Engineer: How does a small protein grip a surface where arginines sit among acidic side chains and small nonpolar patches? That is the problem this site on bacterial glutamyl-Q tRNA(Asp) synthetase poses for a 68-residue minibinder.

The target: MYIGRFAPSPTGPLHFGSLVAALASWLDARRHGGRWLLRIEDLDPPREVPGAADAILRTLEAFGLSWDGPVLYQSSRLETYWAALDELRAAGHAYDCGCTRREIAEAGQPGLDGPVYPGTCRAGLPPGKAPRAVRLRTEAGEITFTDRMQGPIRQDVAREVGDFVIRRADGYFAYQLAVVVDDAFQGITHVVRGADLLDSTPRQILLQRLLGLPTPAYLHHRLVLTPEGEKLSKQTHAPAVDDTNPVPTLIRALEFLGEPVPRPADVRSPEEILDHALNKTSP

The starting binder: EKMTFEDFLNYLKEKGFEDAENEKYAKYIYDYLLEEDGIMTMDQFKEYMRIFSKWVQPGSLTKFWYNF

Predicted structure:
């Protein structure tokens, strides 16, 4: 009953780092005899690139990374995110924030993911302020989980992150809310993703608890880095992977993950490479 | 003097912000700065960026933009 997924944002074609994330999650799912679902996280129209979702699907096909069932598009699910936000408000777990970015920057203390919100709007909007963002009301206390690769993780979300945004001031839903709602909706039991999301995980567990949703098992794999030690990403100008010649790139990705690789001369297709990795895995 | 979108985009390029590579997203930020934050001139924008320098990561405005 393993259900995993790959959940890219359609902000560009896949690069090597995102291919590694797809491969890592695909391998873990298939080794457990499980399903691997695909979700397009198209909730950020200003950053979305026309055609990127289709390009991502074509790249996955070219690399033999077949998915199970229909592709879920988050842009079709806005009513569900509104319902989750309304549930959090009704239970007293969410509130409107009218603070400007300047006010937050000047009053906030350094946190893991930006300033720890100072709490100005926790007791209600001050007079003369219109609502901008919606924030989750956090409470003191540690959240813990054991990551399958990184080991025991502990975080006090209130102290280290603060009352984080669940709906942005520009009206779009935050990643933290949408990923939690949709992992639950798709019945995701195992989340395999890059280590850049490790620090987000306690916020997501907090949201799961407050919404009465199950907590999946987590595995955060190491990131592909530039020679300077930065994450390989669109922000560091990583080129798209080459769909027309997937074999060498797929072998590189397996090598990066420490997975069994066939000799290039012994394989002709991505499917043969993936089959080799699945059949050579230690019990 | 009013900051044009070209002035804004050139600033992002000169400072090495990847946000300049997605002109649609850069235009979205520019319009929001003008319409919602009242940033009308290049001098106002430079002062805005100076105030937030502690929070703005090299090469990207996205995390700063979404986490506040």
């Amino acid at each position: 009953m393993y259900i995993g997924r790959f959940a890219p944002s359609p902000t560009g074609p896949l690069h090597f780092g995102s291919l590694v994330a797809a491969l890592a999650s695909w391998l873990d799912a298939r080794r457990h005899g499980g399903r691997w679902l695909l979700r397009i996280e198209d909730l950020d129209p200003p950053r979305e690139v026309p055609g990127a979702a289709d390009a991502i699907l074509r790249t996955l096909e070219a690399f033999g990374l077949s998915w199970d069932g229909p592709v879920l598009y988050q842009s079709s699910r806005l009513e569900t995110y509104w319902a989750a936000l309304d549930e959090l408000r009704a239970a007293g777990h969410a509130y409107d924030c009218g603070c400007t970015r300047r006010e937050i920057a000047e009053a906030g203390q350094p946190g893991l993911d930006g300033p720890v919100y100072p709490g100005t709007c926790r007791a209600g909007l001050p007079p003369g302020k219109a609502p901008r963002a919606v924030r989750l009301r956090t409470e003191a206390g540690e959240i813990t989980f054991t990551d399958r690769m990184q080991g025991p993780i502990r975080q006090d979300v209130a102290r280290e992150v603060g009352d984080f945004v669940i709906r942005r001031a520009d009206g779009y839903f935050a990643y933290q809310l949408a990923v939690v709602v949709d992992d639950a909706f798709q019945g995701i039991t195992h989340v395999v993703r890059g280590a850049d999301l490790l620090d987000s995980t306690p916020r997501q567990i907090l949201l799961q608890r407050l919404l009465g949703l199950p907590t999946p098992a987590y595995l955060h794999h190491r990131l592909v880095l530039t020679p300077e030690g930065e994450k390989l990403s669109k922000q560091t100008h990583a080129p798209a992977v080459d769909d027309t010649n997937p074999v060498p790139t797929l072998i590189r990705a397996l090598e990066f993950l420490g997975e069994p690789v066939p000799r290039p001369a012994d394989v002709r297709s991505p499917e043969e490479i993936l089959d080799h990795a699945l059949n050579k895995t230690s019990p | 003097e009013k900051m044009t979108f070209e002035d804004f985009l050139n600033y992002l390029k000169e400072k090495g912000f990847e946000d300049a590579e997605n002109e649609k997203y850069a235009k979205y930020i520019y319009d929001y700065l003008l319409e919602e934050d009242g940033i009308m001139t290049m001098d106002q924008f430079k002062e805005y960026m100076r105030i937030f320098s502690k929070w703005v990561q090299p090469g990207s405005l996205t995390k700063f933009w979404y986490n506040f």

Analyst: All structures and binding outcomes here come from computation, not measurement. Each mutant is compared with the template, the best design so far. Edited residues belong to the binder, and their contact partners to the target.

Engineer: What does Phe68 to Met do, at the binder's tail?

Analyst: Phe68 rests against target Arg101, Ile104, Ala105 and Pro115, and its backbone hydrogen-bonds to Arg135. The mutant ranks about the same, so the template stays. Methionine keeps those contacts, suggesting that they need no aromatic ring.

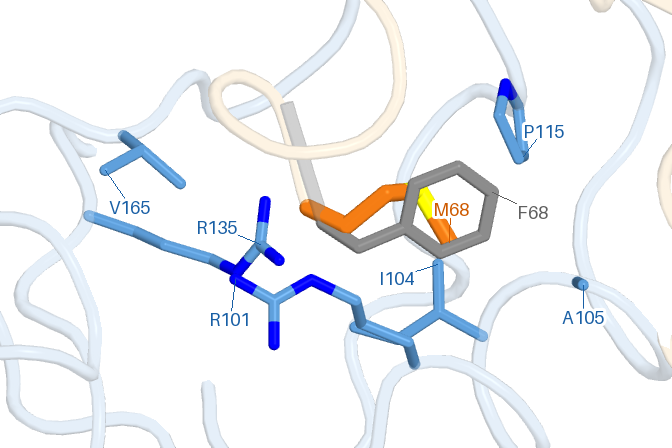
Phe68 (gray) to Met (orange), with target Arg101, Ile104, Ala105, Pro115 and Arg135 in blue. Dashes in these pictures mark polar contacts in a single prediction; the text follows the consensus of the predictions, so the two can differ.

Engineer: And Lys24 to Arg, in helix 2?

Analyst: Lys24 touches target Pro46 and hydrogen-bonds to the backbones of Pro45 and Glu48. Predicted binding hardly changes, and lysine stays. Arginine loses the Pro46 contact but keeps the bonds, so either donor seems adequate.

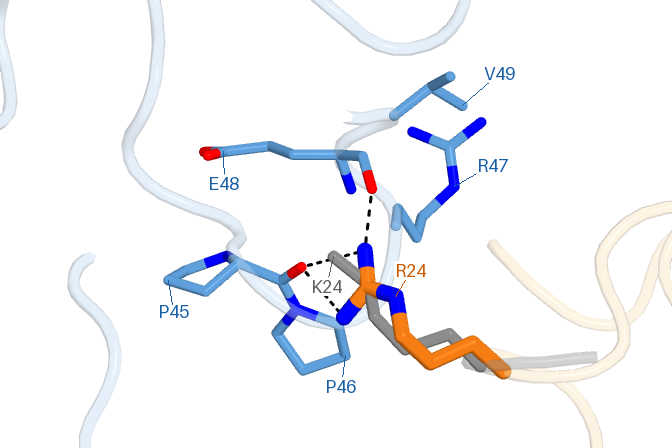
Lys24 to Arg, near target Pro45, Pro46 and Glu48.

Engineer: What about Thr62 to Asp, in helix 4?

Analyst: Thr62 lies against target Arg47. This mutant ranks roughly level and is not kept. Aspartate forms a salt bridge with Arg47, perhaps offset by contacts lost elsewhere with target Ala105 and Arg135.

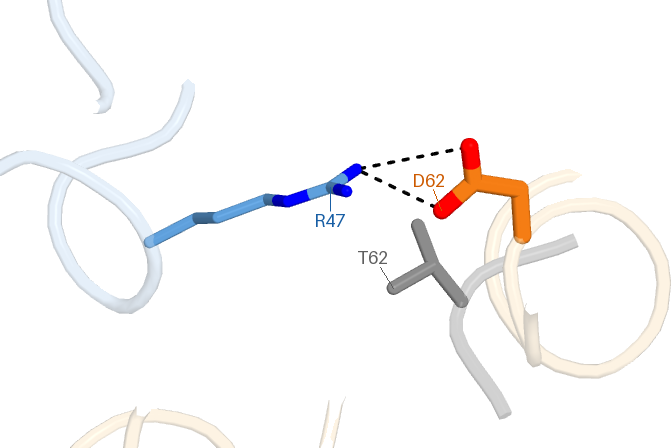
Thr62 to Asp, beside target Arg47.

Engineer: Suppose the edit is Phe68 to Trp?

Analyst: Phe68 still occupies the patch around target Ile104 and Pro115. The ranking scarcely moves, leaving the template as it is. Tryptophan retains most contacts but misses Ile104, so a larger ring apparently adds little.

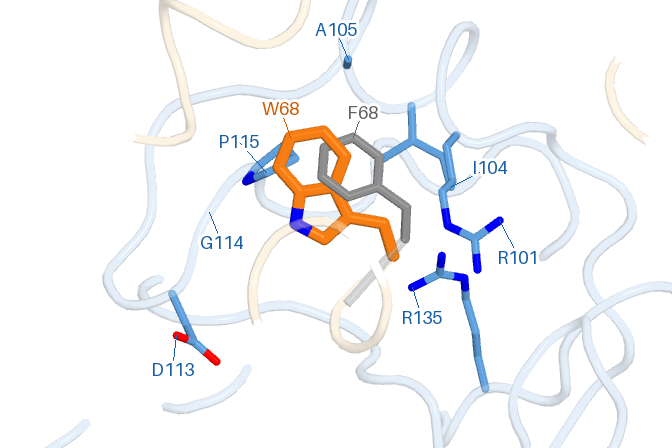
Phe68 to Trp, with target Arg101, Ile104, Ala105 and Pro115.

Engineer: How does Glu18 to Asn fare?

Analyst: This loop glutamate touches target Gln235, hydrogen-bonding to its side chain and backbone. The mutant is predicted to bind about as well, and Glu18 remains. Asparagine loses only the side-chain bond, which therefore looks dispensable.

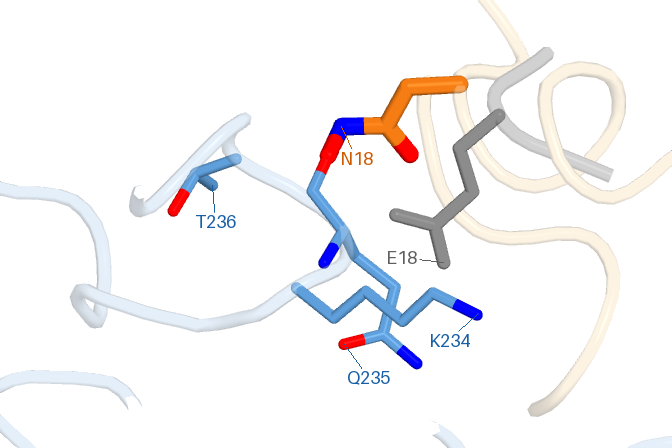
Glu18 to Asn, near target Lys234 and Gln235.

Engineer: What happens with Tyr32 to Glu, in helix 2?

Analyst: Tyr32 leans on target Asp170. The mutant is predicted to bind more tightly and becomes the template. Glu32 forms a salt bridge with target Arg101, which probably outweighs repulsion from the nearby Asp170.

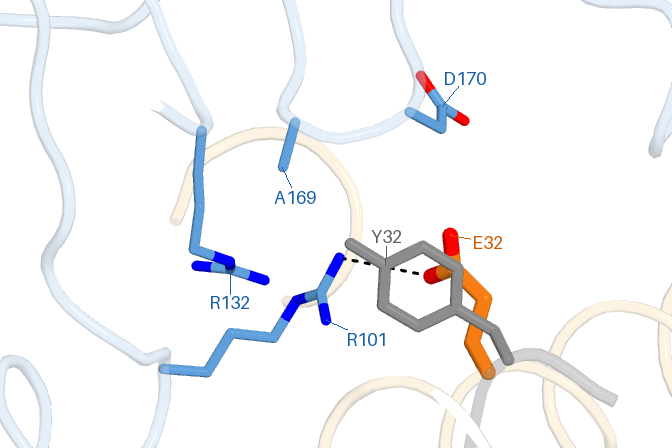
Tyr32 to Glu, with target Arg101 and Asp170.

Engineer: And Phe68 to Ala?

Analyst: In this template, Phe68 touches target Ile104, Gly114 and Pro115. Alanine ranks better and is carried forward. It touches Arg101 and restores the backbone bond to Arg135, while binder Trp55 reaches target Gln109 and binder Phe64 reaches target Ala105. A small terminal residue may let its neighbors settle closer.

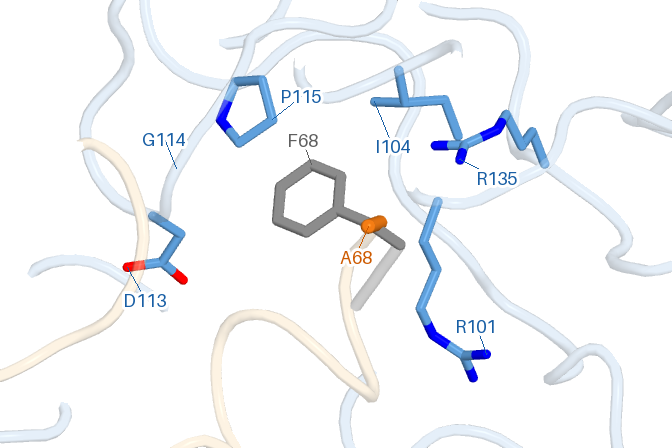
Phe68 to Ala, among target Arg101, Ile104, Pro115 and Arg135.

Engineer: What does Tyr25 to Asp do in helix 2?

Analyst: Tyr25 lies across target Pro46 and Arg47. The mutant ranks worse, so tyrosine stays. Aspartate pairs with Arg47 but gives up the packing, and binder Lys24 loses its bonds to the target backbone. The ring likely seats this stretch in a way that charge cannot.

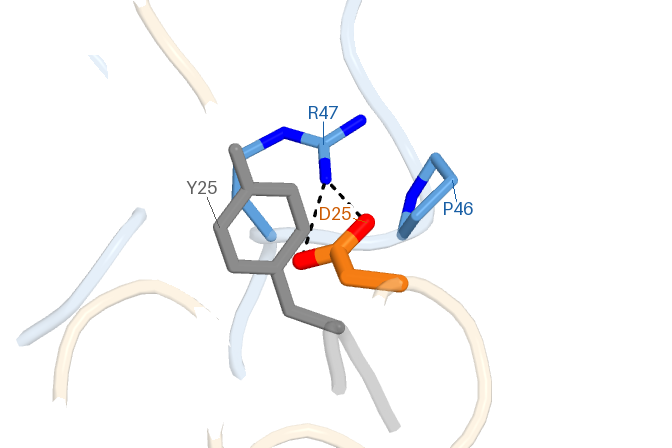
Tyr25 to Asp, beside target Pro46 and Arg47.

Engineer: How about Trp65 to Gln, in helix 4?

Analyst: Trp65 presses against target Arg101 and hydrogen-bonds to it through its own backbone. Predicted binding is far weaker, and the edit is dropped. Glutamine instead touches Arg168 and bonds to Asp170, while binder Trp55 loses its hold on target Ala105. The broad indole ring may brace this whole region.

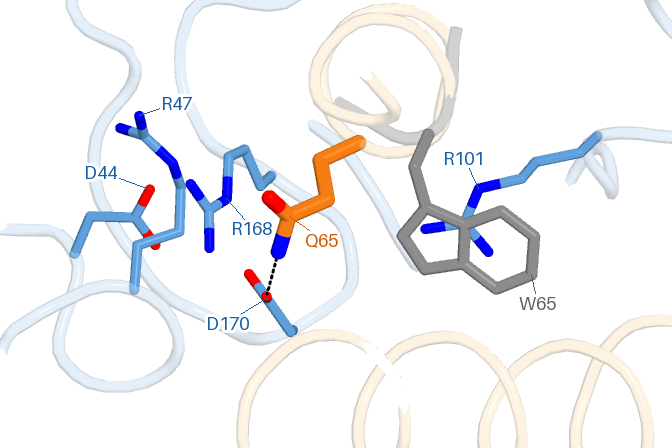
Trp65 to Gln, with target Arg101, Arg168 and Asp170.

Engineer: What if Glu21 to Asp comes with Glu32 to Phe?

Analyst: Glu21, in a loop, only grazes target Lys234, whereas Glu32 pairs with Arg101. Together the edits rank worse, and neither is kept. Asp21 brushes His237, and Phe32 rests on Ala169 and Asp170. The lost salt bridge is a plausible cause, though the edits are not separated.

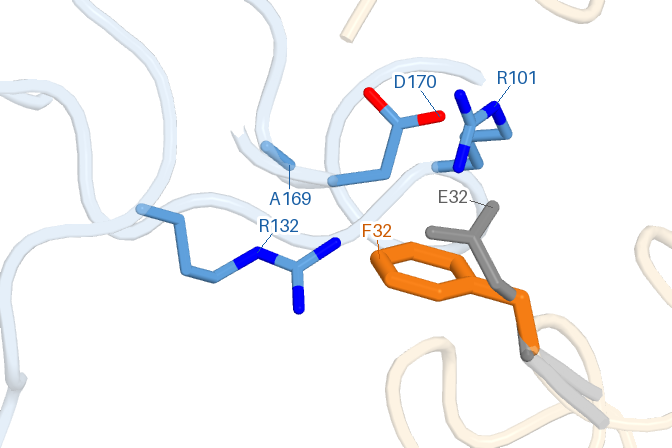
Glu32 to Phe, near target Arg101, Ala169 and Asp170.

Engineer: And Lys54 to Met with Trp65 to Glu?

Analyst: Lys54, in helix 3, just reaches target Ala105, and Trp65 holds Arg101. This mutant ranks far worse and is set aside. Met54 skims Pro110, while Glu65 pairs with Arg101 but sits near the negative Asp170. The binder shifts, and its Trp55 loses the bond to Ala105. Removing the indole probably matters most, given the glutamine result.

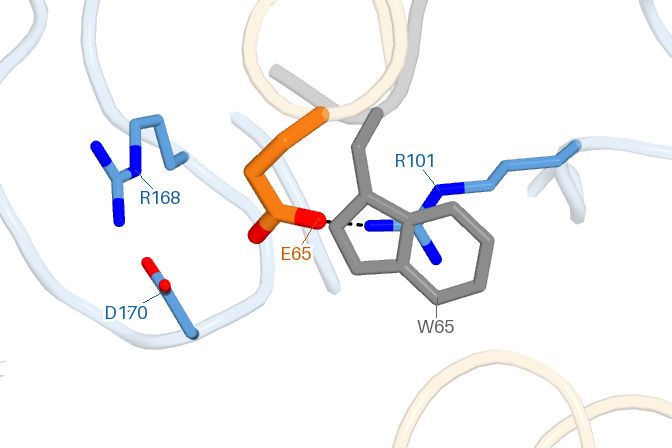
Trp65 to Glu, with target Arg101, Arg168 and Asp170.

Engineer: What of Tyr28 to His plus Asp37 to Glu, both in helix 2?

Analyst: Tyr28 touches target Pro46 and hydrogen-bonds to Asp170, while Asp37 pairs with Arg101. The mutant is predicted to bind more tightly, so both edits enter the template. Histidine keeps tyrosine's contacts, and the longer Glu37 forms its salt bridge with Arg102 instead. Spreading acids across the arginines may help, but neither edit can take sole credit.

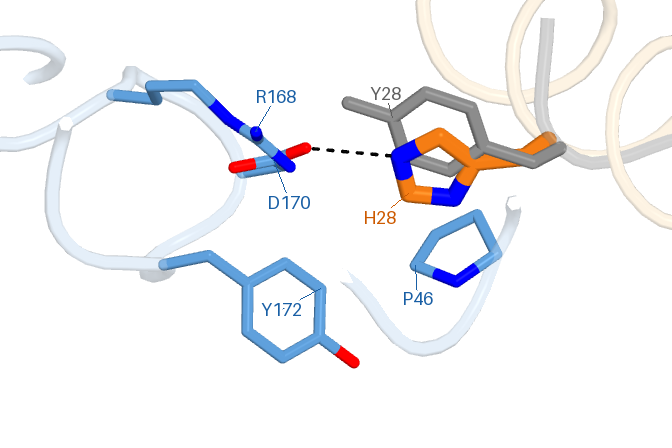
Tyr28 to His, near target Pro46 and Asp170.

Engineer: Then what about His28 to Tyr with Glu32 to Phe?

Analyst: His28 contacts target Pro46 and Asp170, and Glu32 bridges to Arg101. The combination is predicted to bind far more weakly, so the template stands. Tyr28 preserves its position's contacts, but Phe32 merely touches Asp170, and binder Glu36 loses contacts with target Thr100 and Arg101. This again suggests, without isolating it, that the acid at 32 matters.

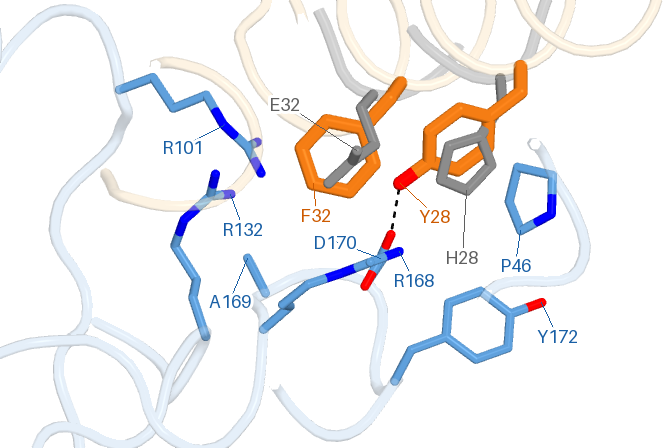
His28 to Tyr and Glu32 to Phe, with target Pro46, Arg101 and Asp170.

Engineer: How does Ala68 to Asp compare?

Analyst: Ala68 now touches target Ile104, with its backbone bonded to Arg135. Aspartate ranks worse and is not adopted. It only grazes Asp113, and binder Tyr66 loses target Asp44 and Arg47. An extra charge probably suits this partly nonpolar patch poorly.

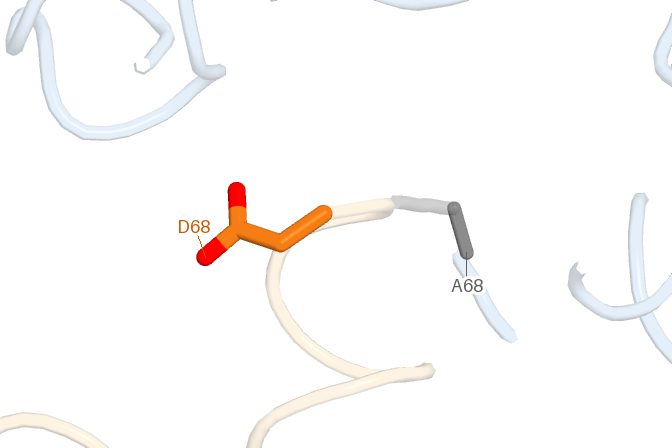
Ala68 to Asp, with the old binder overlaid on the new pose and no target residue close enough to draw.

Engineer: And Phe52 to Ile, in helix 3?

Analyst: Phe52 contacts target Arg101, Arg102 and Ala105. The mutant ranks better and takes over as the template. Isoleucine touches only Ala105, so the contacts do not explain the gain.

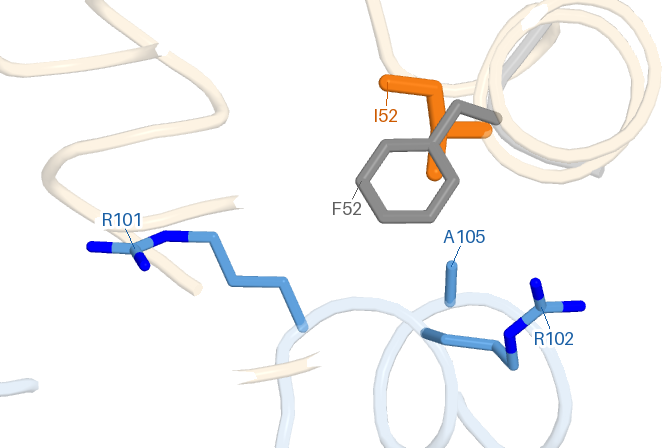
Phe52 to Ile, with target Arg101, Arg102 and Ala105.

Engineer: What follows from Pro58 to Ser with Gly59 to Gln?

Analyst: Neither loop residue has a lasting contact with the target. Predicted binding is essentially unchanged, and the template stays. The replacements make no lasting contact either, which likely explains the indifference.

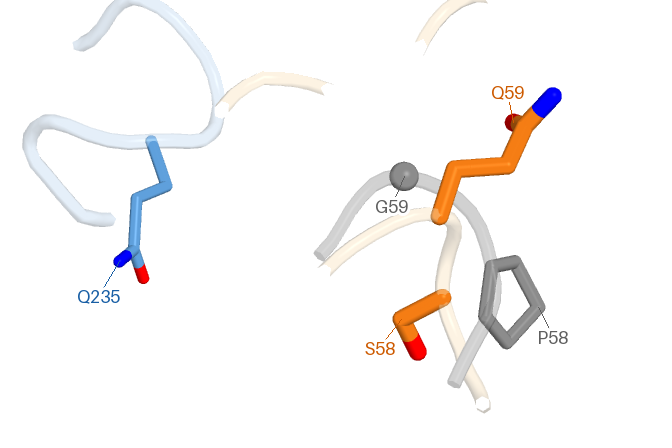
Pro58 to Ser and Gly59 to Gln, with target Gln235.

Engineer: What about Glu36 to Arg with Lys54 to Arg?

Analyst: Glu36, in helix 2, touches target Thr100 and forms salt bridges with Arg101 and Arg132, while Lys54 brushes Ala105. The pair ranks worse and is dropped. Arg36 makes only a backbone bond to Arg132, Arg54 skims Pro110, and binder Glu37 switches from target Arg102 to Arg101. Reversing a charge among arginines is the likelier cause, although both edits could contribute.

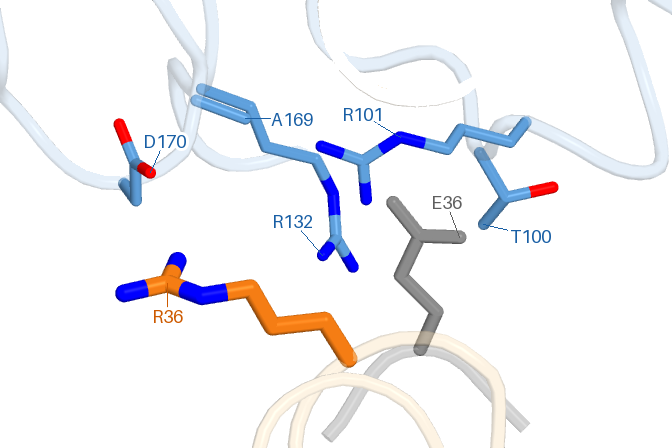
Glu36 to Arg, near target Thr100, Arg101 and Arg132.

Engineer: Which design is best overall?

Analyst: The one carrying Tyr28 to His, Tyr32 to Glu, Asp37 to Glu, Phe52 to Ile and Phe68 to Ala. It ranks far better than the start, and its interface is predicted with confidence.

Its sequence: EKMTFEDFLNYLKEKGFEDAENEKYAKHIYDELLEEEGIMTMDQFKEYMRIISKWVQPGSLTKFWYNA

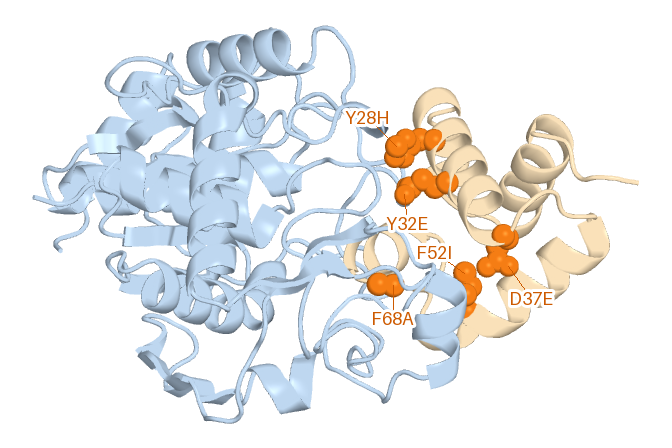
The final complex, with the target pale blue, the binder pale orange and side chains that differ from the start as orange spheres.

Engineer: So what does this target want from a binder?

Analyst: The predictions favor glutamates at binder positions 32, 36 and 37, facing target Arg101, Arg102 and Arg132. They also favor rings that lie against arginines, with binder Trp65 on target Arg101 and binder Tyr25 on target Pro46 and Arg47. In the binder, isoleucine is preferred to phenylalanine at 52, and a small, uncharged residue suits 68.

Binder positions 24 and 28 supply hydrogen bonds around target Pro45 and Asp170. Binder Trp55 covers target Ala105 and the following loop, and binder Tyr66 meets target Asp44, Arg47 and Arg168, though no mutant tests either ring.

The predictions disfavor trading the rings at binder positions 25 and 65 for acidic or small polar side chains, even when a salt bridge results. They also argue against an acid at 68 and, less directly, against removing the acids at 32 and 36.